The starting design is a 63-residue minibinder with three helices, and its target is cytochrome c556 from Roseovarius. The binder's first and third helices lie against a helical face of the target, while the end of its second helix and the following loop meet the target's C-terminal tail. All structures and outcomes here are computed, not measured, and real binding may differ.

Target sequence: MTPIARPTLMASLCLALATAALAHSGVRNHAVMMRMEAMLSSKKAIERLVAMVKGQSAFDAAAADTAQQALMAHMKATPDLFRDPQSDPKSEALPLIWDTWADFERKSNSAYLAVTALDTLSLEGLRGTLLRVGNTCLDCHQTYRKEKH

Starting design: MEEFQKLLDELRENPTREGYRKARKFLEDAQERARRSGNDDDEILFELAFDNLEYFAKINFGE

Backbone model:
């Protein structure tokens, strides 16, 4: 009797899915995991934009637009991602978010508006509009992100 | 950083050396607080803010 090739393919697919699951195994709370993933994606998008402005990479309007779209999606989703007071030992979010929710939501909306105002059509436009995005990120982080050692 | 943005808006409307020093000091103090907190991820955002402010000063005060 010859072994069935399907069990081998199924095992390989399950291993790939298990690998993806293990990448998130340090975070037990699903809502917190989604928040951390959104912030990581936002950080990467910001880093790409800053690299262009600083001349560390060539300006690429299509890449800048892609980064802006990612930031818009994440900033627009932020109030919903944080609305329910969920926590995890690995979360950097302060409980103050839910004590002063109106302020958190206002800061999140300011970040979204700043991102929509990014000018990704030219290097000069990007340079002239990126700082306000950065300032809104810092404003939220200084109020709502816990200190690290 | 809303305060810093307000200082920048005022400075752009009326460029003065005093306004620049006030904005720069605010940024230096904010960066120091972030560094003491251990939040290294914010450093790139402070670099952007400092670069922008120094460019402003070069254009308006230091030809």
């Amino acid at each position: 009797m010859t072994p069935i090739a399907r069990p081998t393919l199924m095992a390989s697919l399950c291993l790939a899915l298990a690998t993806a699951a293990l990448a998130h195994s340090g975070v037990r709370n699903h809502a917190v995991m989604m928040r951390m993933e959104a912030m990581l994606s936002s950080k990467k998008a910001i880093e790409r934009l800053v690299a262009m402005v600083k001349g560390q990479s060539a300006f690429d309007a299509a890449a800048a637009d892609t980064a802006q779209q990612a930031l818009m999606a994440h900033m627009k989703a932020t109030p919903d991602l944080f609305r329910d007071p969920q926590s995890d030992p690995k979360s950097e979010a302060l409980p103050l978010i839910w004590d002063t929710w109106a302020d958190f939501e206002r800061k999140s909306n300011s970040a979204y508006l700043a991102v929509t105002a990014l000018d990704t059509l030219s290097l000069e436009g990007l340079r002239g509009t990126l700082l306000r995005v950065g300032n809104t990120c810092l404003d939220c982080h200084q109020t709502y992100r816990k200190e690290k050692h | 950083m809303e305060e810093f943005q307000k200082l920048l808006d005022e400075l752009r409307e009326n460029p003065t050396r005093e306004g620049y020093r006030k904005a720069r000091k605010f940024l230096e103090d904010a960066q120091e607080r972030a560094r003491r907190s251990g939040n290294d991820d914010d450093e790139i955002l402070f670099e952007l803010a400092f670069d922008n402010l120094e460019y402003f000063a070069k254009i308006n005060f230091g030809e």

The binder's Leu8, Leu45, Phe46 and Leu48 cover a hydrophobic patch formed by target Leu130, Leu131 and Leu138, with salt bridges around the edge. Each new design is made from the best one so far, the incumbent, and compared with it.

What does Glu47→Gln do in the binder's third helix? Computed binding stays about the same, and the incumbent stands. The neutral amide gives up a salt bridge to target Lys54 and only grazes that residue, which suggests the bridge contributes little.

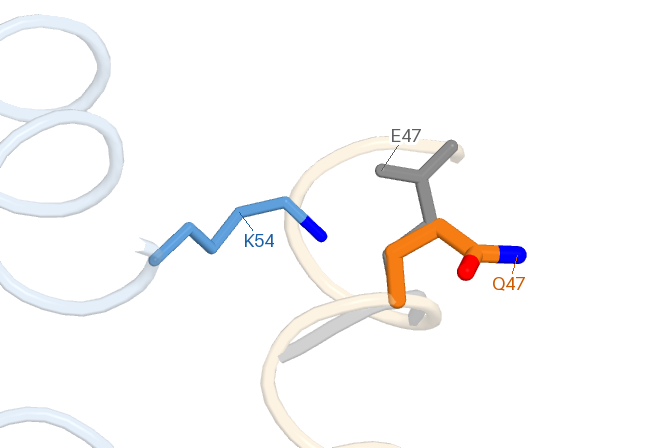
Glu47→Gln beside target Lys54, with the old side chain gray, the new one orange and the target residue blue. Each close-up shows one of several predicted models, with close polar atoms joined by dashes; the text follows the consensus of the predictions, so the two can differ.

How do Phe4→Trp and Arg12→Ile fare together in the first helix? This design underperforms in silico and is dropped. In the incumbent, Phe4 rests against target Asn135 and Arg12 just brushes target Leu131. The mutant cannot be placed reliably on the target, so its contacts offer no explanation, and neither mutation can be blamed alone.

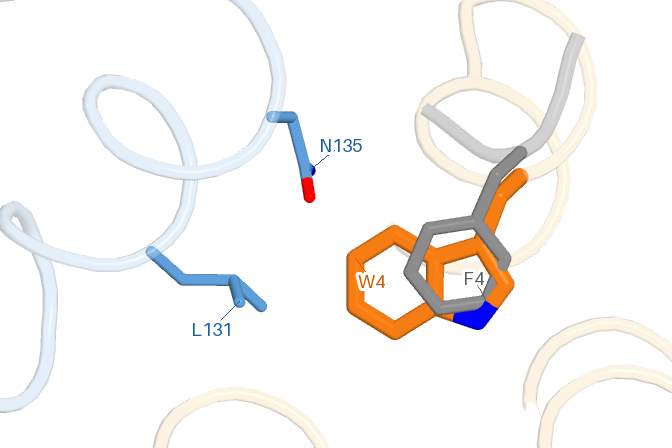
Phe4→Trp, with target Leu131 and Asn135.

What about reversing a binder charge with Glu47→Arg? The mutation is predicted to be harmless, though it brings no gain and is not kept. A positive side chain now sits near target Lys54 in place of the salt bridge, so charge seems to matter little here.

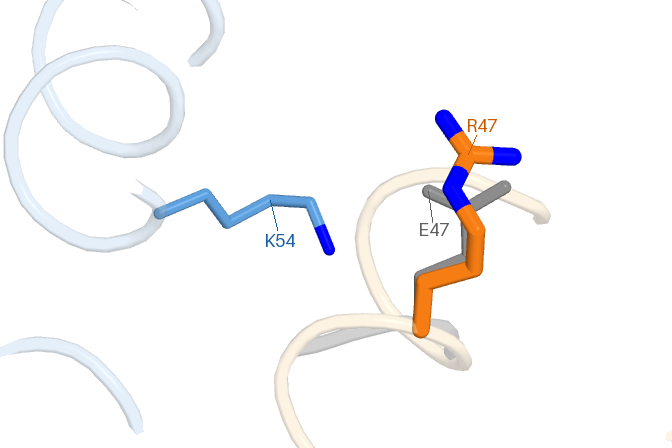
Glu47→Arg next to target Lys54.

What happens when Glu2→Asp and Gln5→Asn shorten two side chains in the first helix? Computed binding goes down, and the incumbent stays. Asp2 remains near the like charge of target Asp139. Asn5 keeps the hydrogen bond to target Asn135 but no longer lies against Arg132, and binder Leu48 loses touch with target Leu131. The lost packing is a plausible cause, although the mutations are not tested separately.

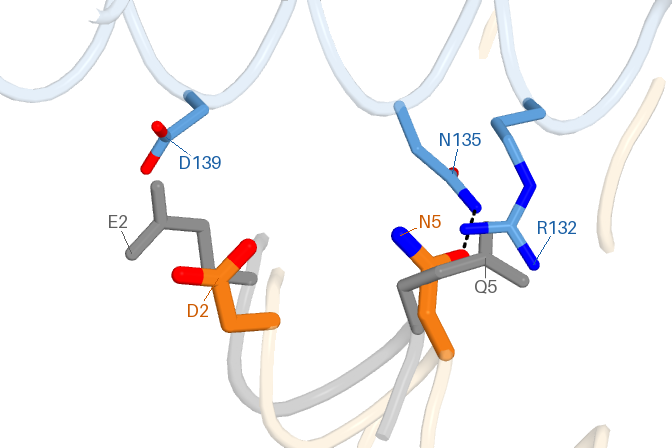
Gln5→Asn and Glu2→Asp, with target Arg132, Asn135 and Asp139.

How does the third helix take Asp51→His? The design is predicted to bind more tightly and becomes the incumbent. Aspartate offers a salt bridge to target Lys54, whereas histidine settles against target Val53 and Lys54 and hydrogen-bonds to the Val53 backbone. Nearby, binder Leu48 gains contact with target Val50, and binder Asn52 hydrogen-bonds to the backbone of target Arg127. A ring that both packs and hydrogen-bonds appears to suit this spot better than a small charged group.

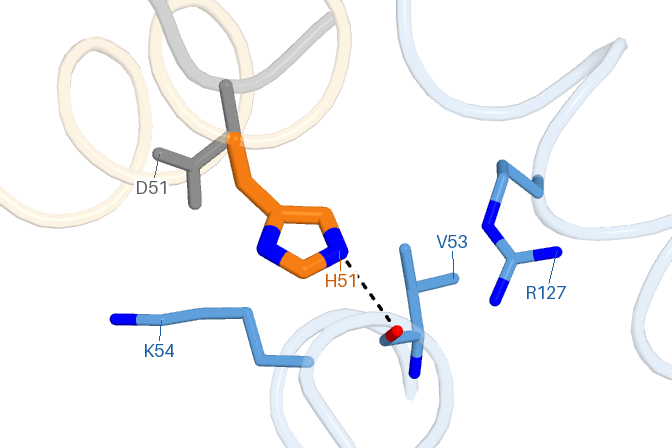
Asp51→His among target Val53, Lys54 and Arg127.

What follows from Asp42→Gln, near the start of the same helix? Computed binding falls sharply, so Asp42 stays. The aspartate hydrogen-bonds to target His141 and forms a salt bridge with Arg145. Glutamine loses both, retaining only the contact with target Leu138. The binder also shifts: its Asp40 pairs with target Lys43 and Arg145, while its Met1 lets go of target Asn135 and Asp139. The carboxylate at position 42 probably helps hold the whole binder in position.

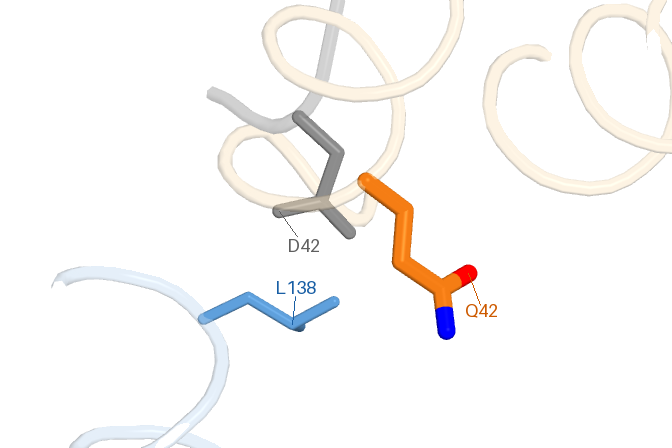
Asp42→Gln near target Leu138, with the old binder laid onto the new pose.

What does Asn39→Trp do in the loop before the third helix? It is predicted to boost binding and is carried forward. Asparagine touches only target Arg145, but tryptophan spreads across His141, Gln142, Arg145, Lys146 and Glu147 and hydrogen-bonds to the Lys146 backbone. Binder Asp41 also switches its salt bridge from target Lys43 to Arg145 and is no longer close to the like charge of target Glu92. The broad indole likely helps by covering the junction between the target's last helix and its tail.

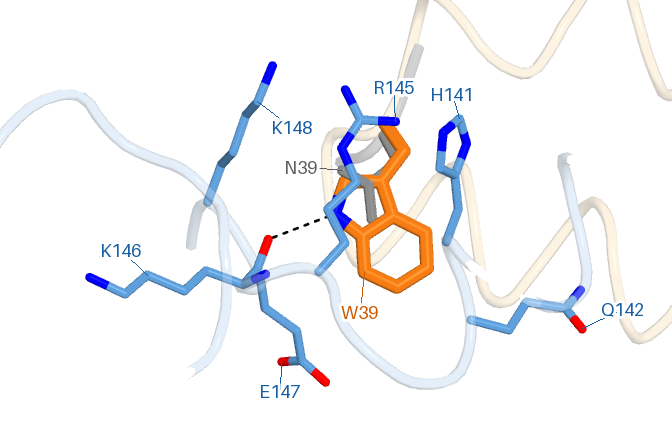
Asn39→Trp, with target His141, Gln142 and Arg145 through Lys148.

Does Ile59→Glu, late in the third helix, make a difference? Computed binding is essentially unchanged, and the incumbent remains. Neither side chain makes lasting contact with the target, which fits the result.

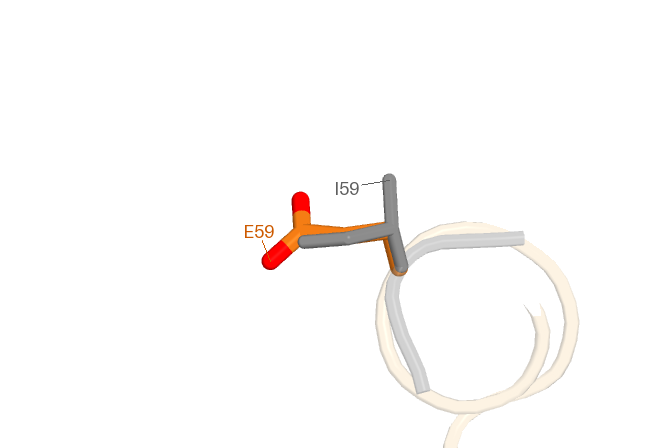
Ile59→Glu, with no target residue close enough to be drawn.

What if Glu47→Asp shortens an acid in that helix? The design performs on a par with the incumbent in silico and is set aside. The salt bridge to target Lys54 survives, but keeping it seems to matter as little as losing it.

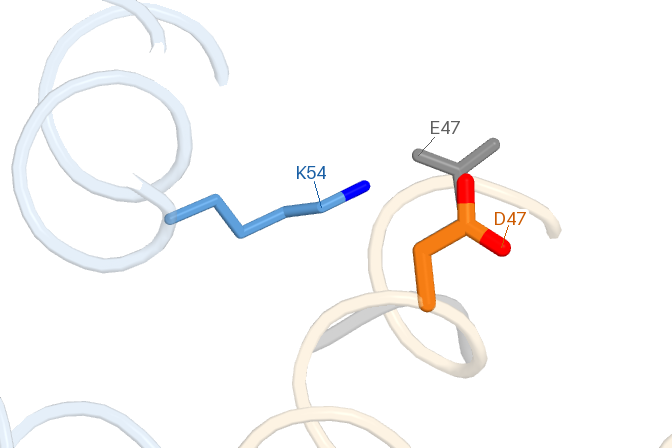
Aspartate replacing Glu47, beside target Lys54.

And what if Asp42→Glu lengthens one? This mutation is predicted to be harmless, leaving the incumbent in place. Glutamate preserves the packing against target Leu138 and His141, the hydrogen bond to His141 and the salt bridge to Arg145. Since the similarly sized glutamine fares so poorly, charge looks more important here than length.

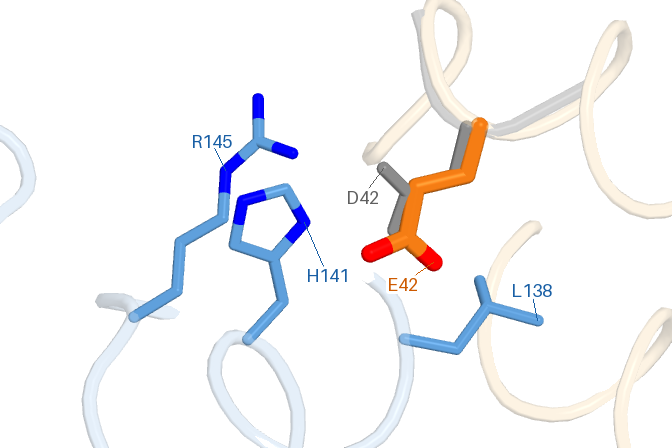
Asp42→Glu, with target Leu138, His141 and Arg145.

How does Leu48→Ala play out in the middle of the third helix? The design is predicted to bind more weakly and is discarded. Leucine reaches target Val50, Leu130 and Leu131, while alanine reaches only Val50. Binder Arg33 gains a hydrogen bond to the backbone of target Gln142 and a salt bridge to Glu147, but these apparently cannot offset the lost hydrophobic contact.

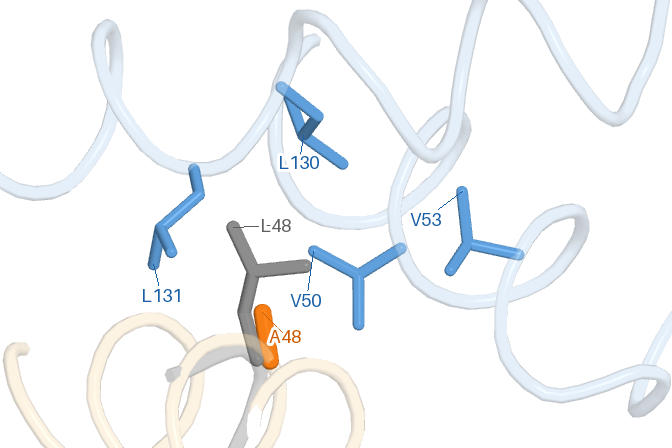
Leu48→Ala facing target Val50, Val53, Leu130 and Leu131.

What comes of Ser37→Ala with Gly38→Arg, where the second helix turns into the loop? The pair outperforms the incumbent in silico, and both mutations are kept. Like serine, Ala37 touches target Glu147 and shares a backbone hydrogen bond with Lys148. Arg38 lies against that lysine, which glycine hardly reaches, and binder Arg33 gains a hydrogen bond to the backbone of target Gln142. Extra packing along the tail may explain the gain, but the credit belongs to the pair.

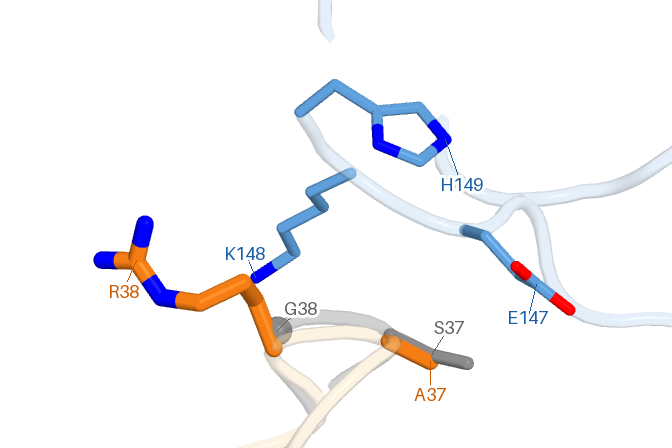
Ser37→Ala and Gly38→Arg, with target Glu147, Lys148 and His149.

What does Ala37→Arg then do at that helix end? It is predicted to diminish binding, so Ala37 is retained. Arginine keeps alanine's contacts and adds a salt bridge to target Glu147. However, binder Trp39 loses its contact with Glu147, and binder Arg33 loses its hydrogen bond to target Gln142. The long side chain may disturb its neighbours more than the new bridge is worth.

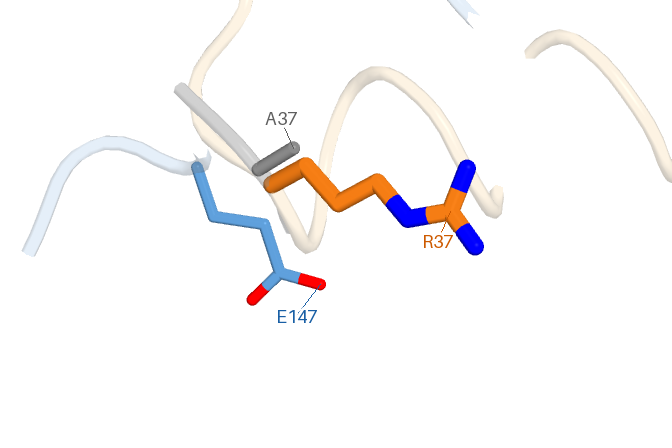
Ala37→Arg alongside target Glu147.

How does Glu2→Met fare at the start of the first helix? Computed binding holds level, and the mutation is not adopted. Methionine rests on target Asp139, which glutamate only skims, and binder Met1 gains a backbone hydrogen bond to target Gln142. These added contacts do not explain the flat result.

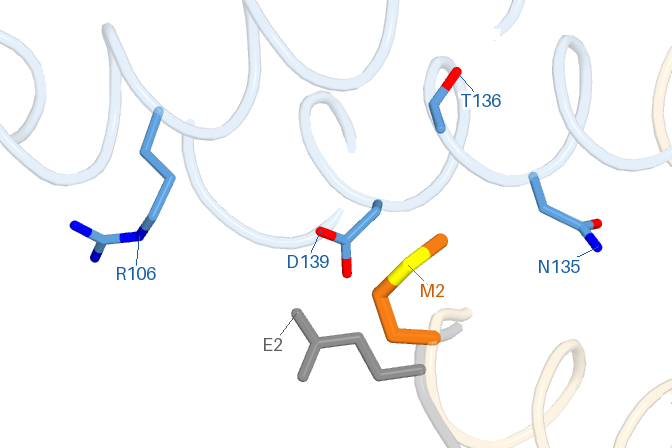
Glu2→Met, with target Arg106, Asn135, Thr136 and Asp139.

What happens with Ala37→Ile and Trp39→Glu, at the end of the second helix and in the loop? Together they are predicted to be very harmful, and the incumbent stands. Ile37 keeps alanine's contacts, but Glu39 holds none of tryptophan's. Binder Arg38 ends up near the like charge of target Arg145, and binder Met1 and Phe4 lose packing. Removing the indole is the likeliest cause, though isoleucine may contribute.

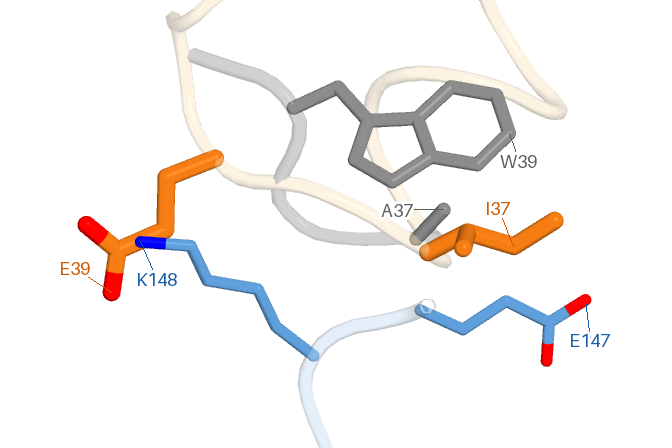
Trp39→Glu and Ala37→Ile near target Glu147 and Lys148, with the old binder laid onto the new pose.

What does Glu47→Gln do in the third helix of the current incumbent? It is again predicted to be neutral, and Glu47 stays. This time a hydrogen bond to target Lys54 replaces the salt bridge, while binder Tyr55 loses its hydrogen bond to target Glu124, at no evident net cost.

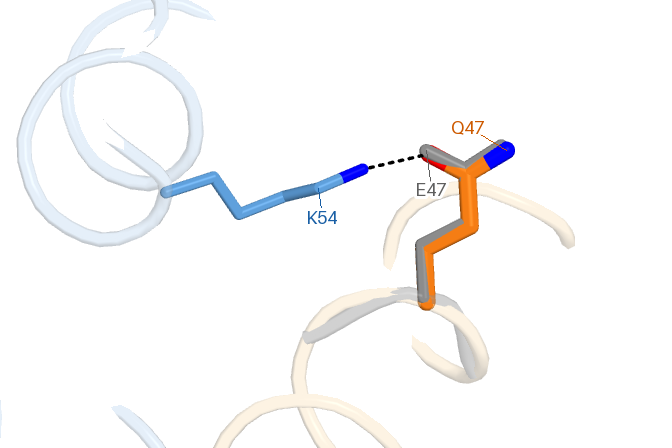
Glutamine replacing Glu47, with target Lys54.

The best design overall carries Ser37→Ala, Gly38→Arg, Asn39→Trp and Asp51→His. It is predicted to bind far more tightly than the starting design, and its interface is modelled with confidence.

Final design: MEEFQKLLDELRENPTREGYRKARKFLEDAQERARRARWDDDEILFELAFHNLEYFAKINFGE

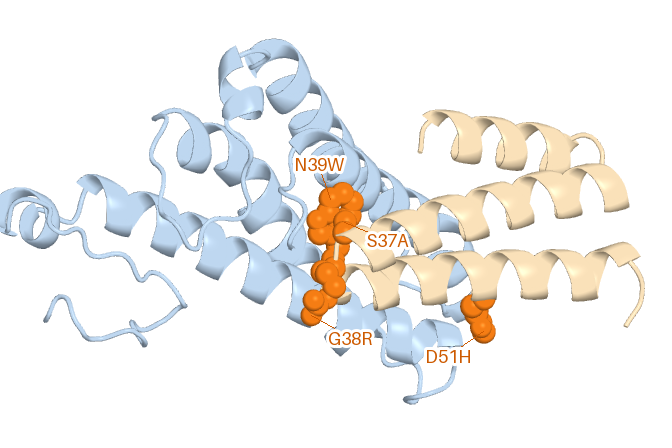
The final complex, with the target pale blue, the binder pale orange and the side chains that differ from the start as orange spheres.

For this target, the predictions favor a binder that covers the leucine patch and also grips the tail. At binder position 48, they favor a hydrophobic side chain long enough to reach target Leu130 and Leu131. Position 42 calls for an acid, either aspartate or glutamate, facing target His141 and Arg145. Rings do well at either end of the site, with binder Trp39 across the start of the tail and binder His51 against target Val53 and Lys54. The binder's Ala37 and Arg38 are favored as a pair, while its positions 47 and 59 tolerate the replacements tried.

The predictions argue against neutralizing binder position 42, trimming Leu48 or placing arginine at 37. Judging only from paired mutations, they also discourage replacing Trp39 with an acid, shortening Glu2 and Gln5, or combining Trp4 with Ile12. An added salt bridge is no guarantee of better computed binding, so weigh each new contact against the ones it displaces.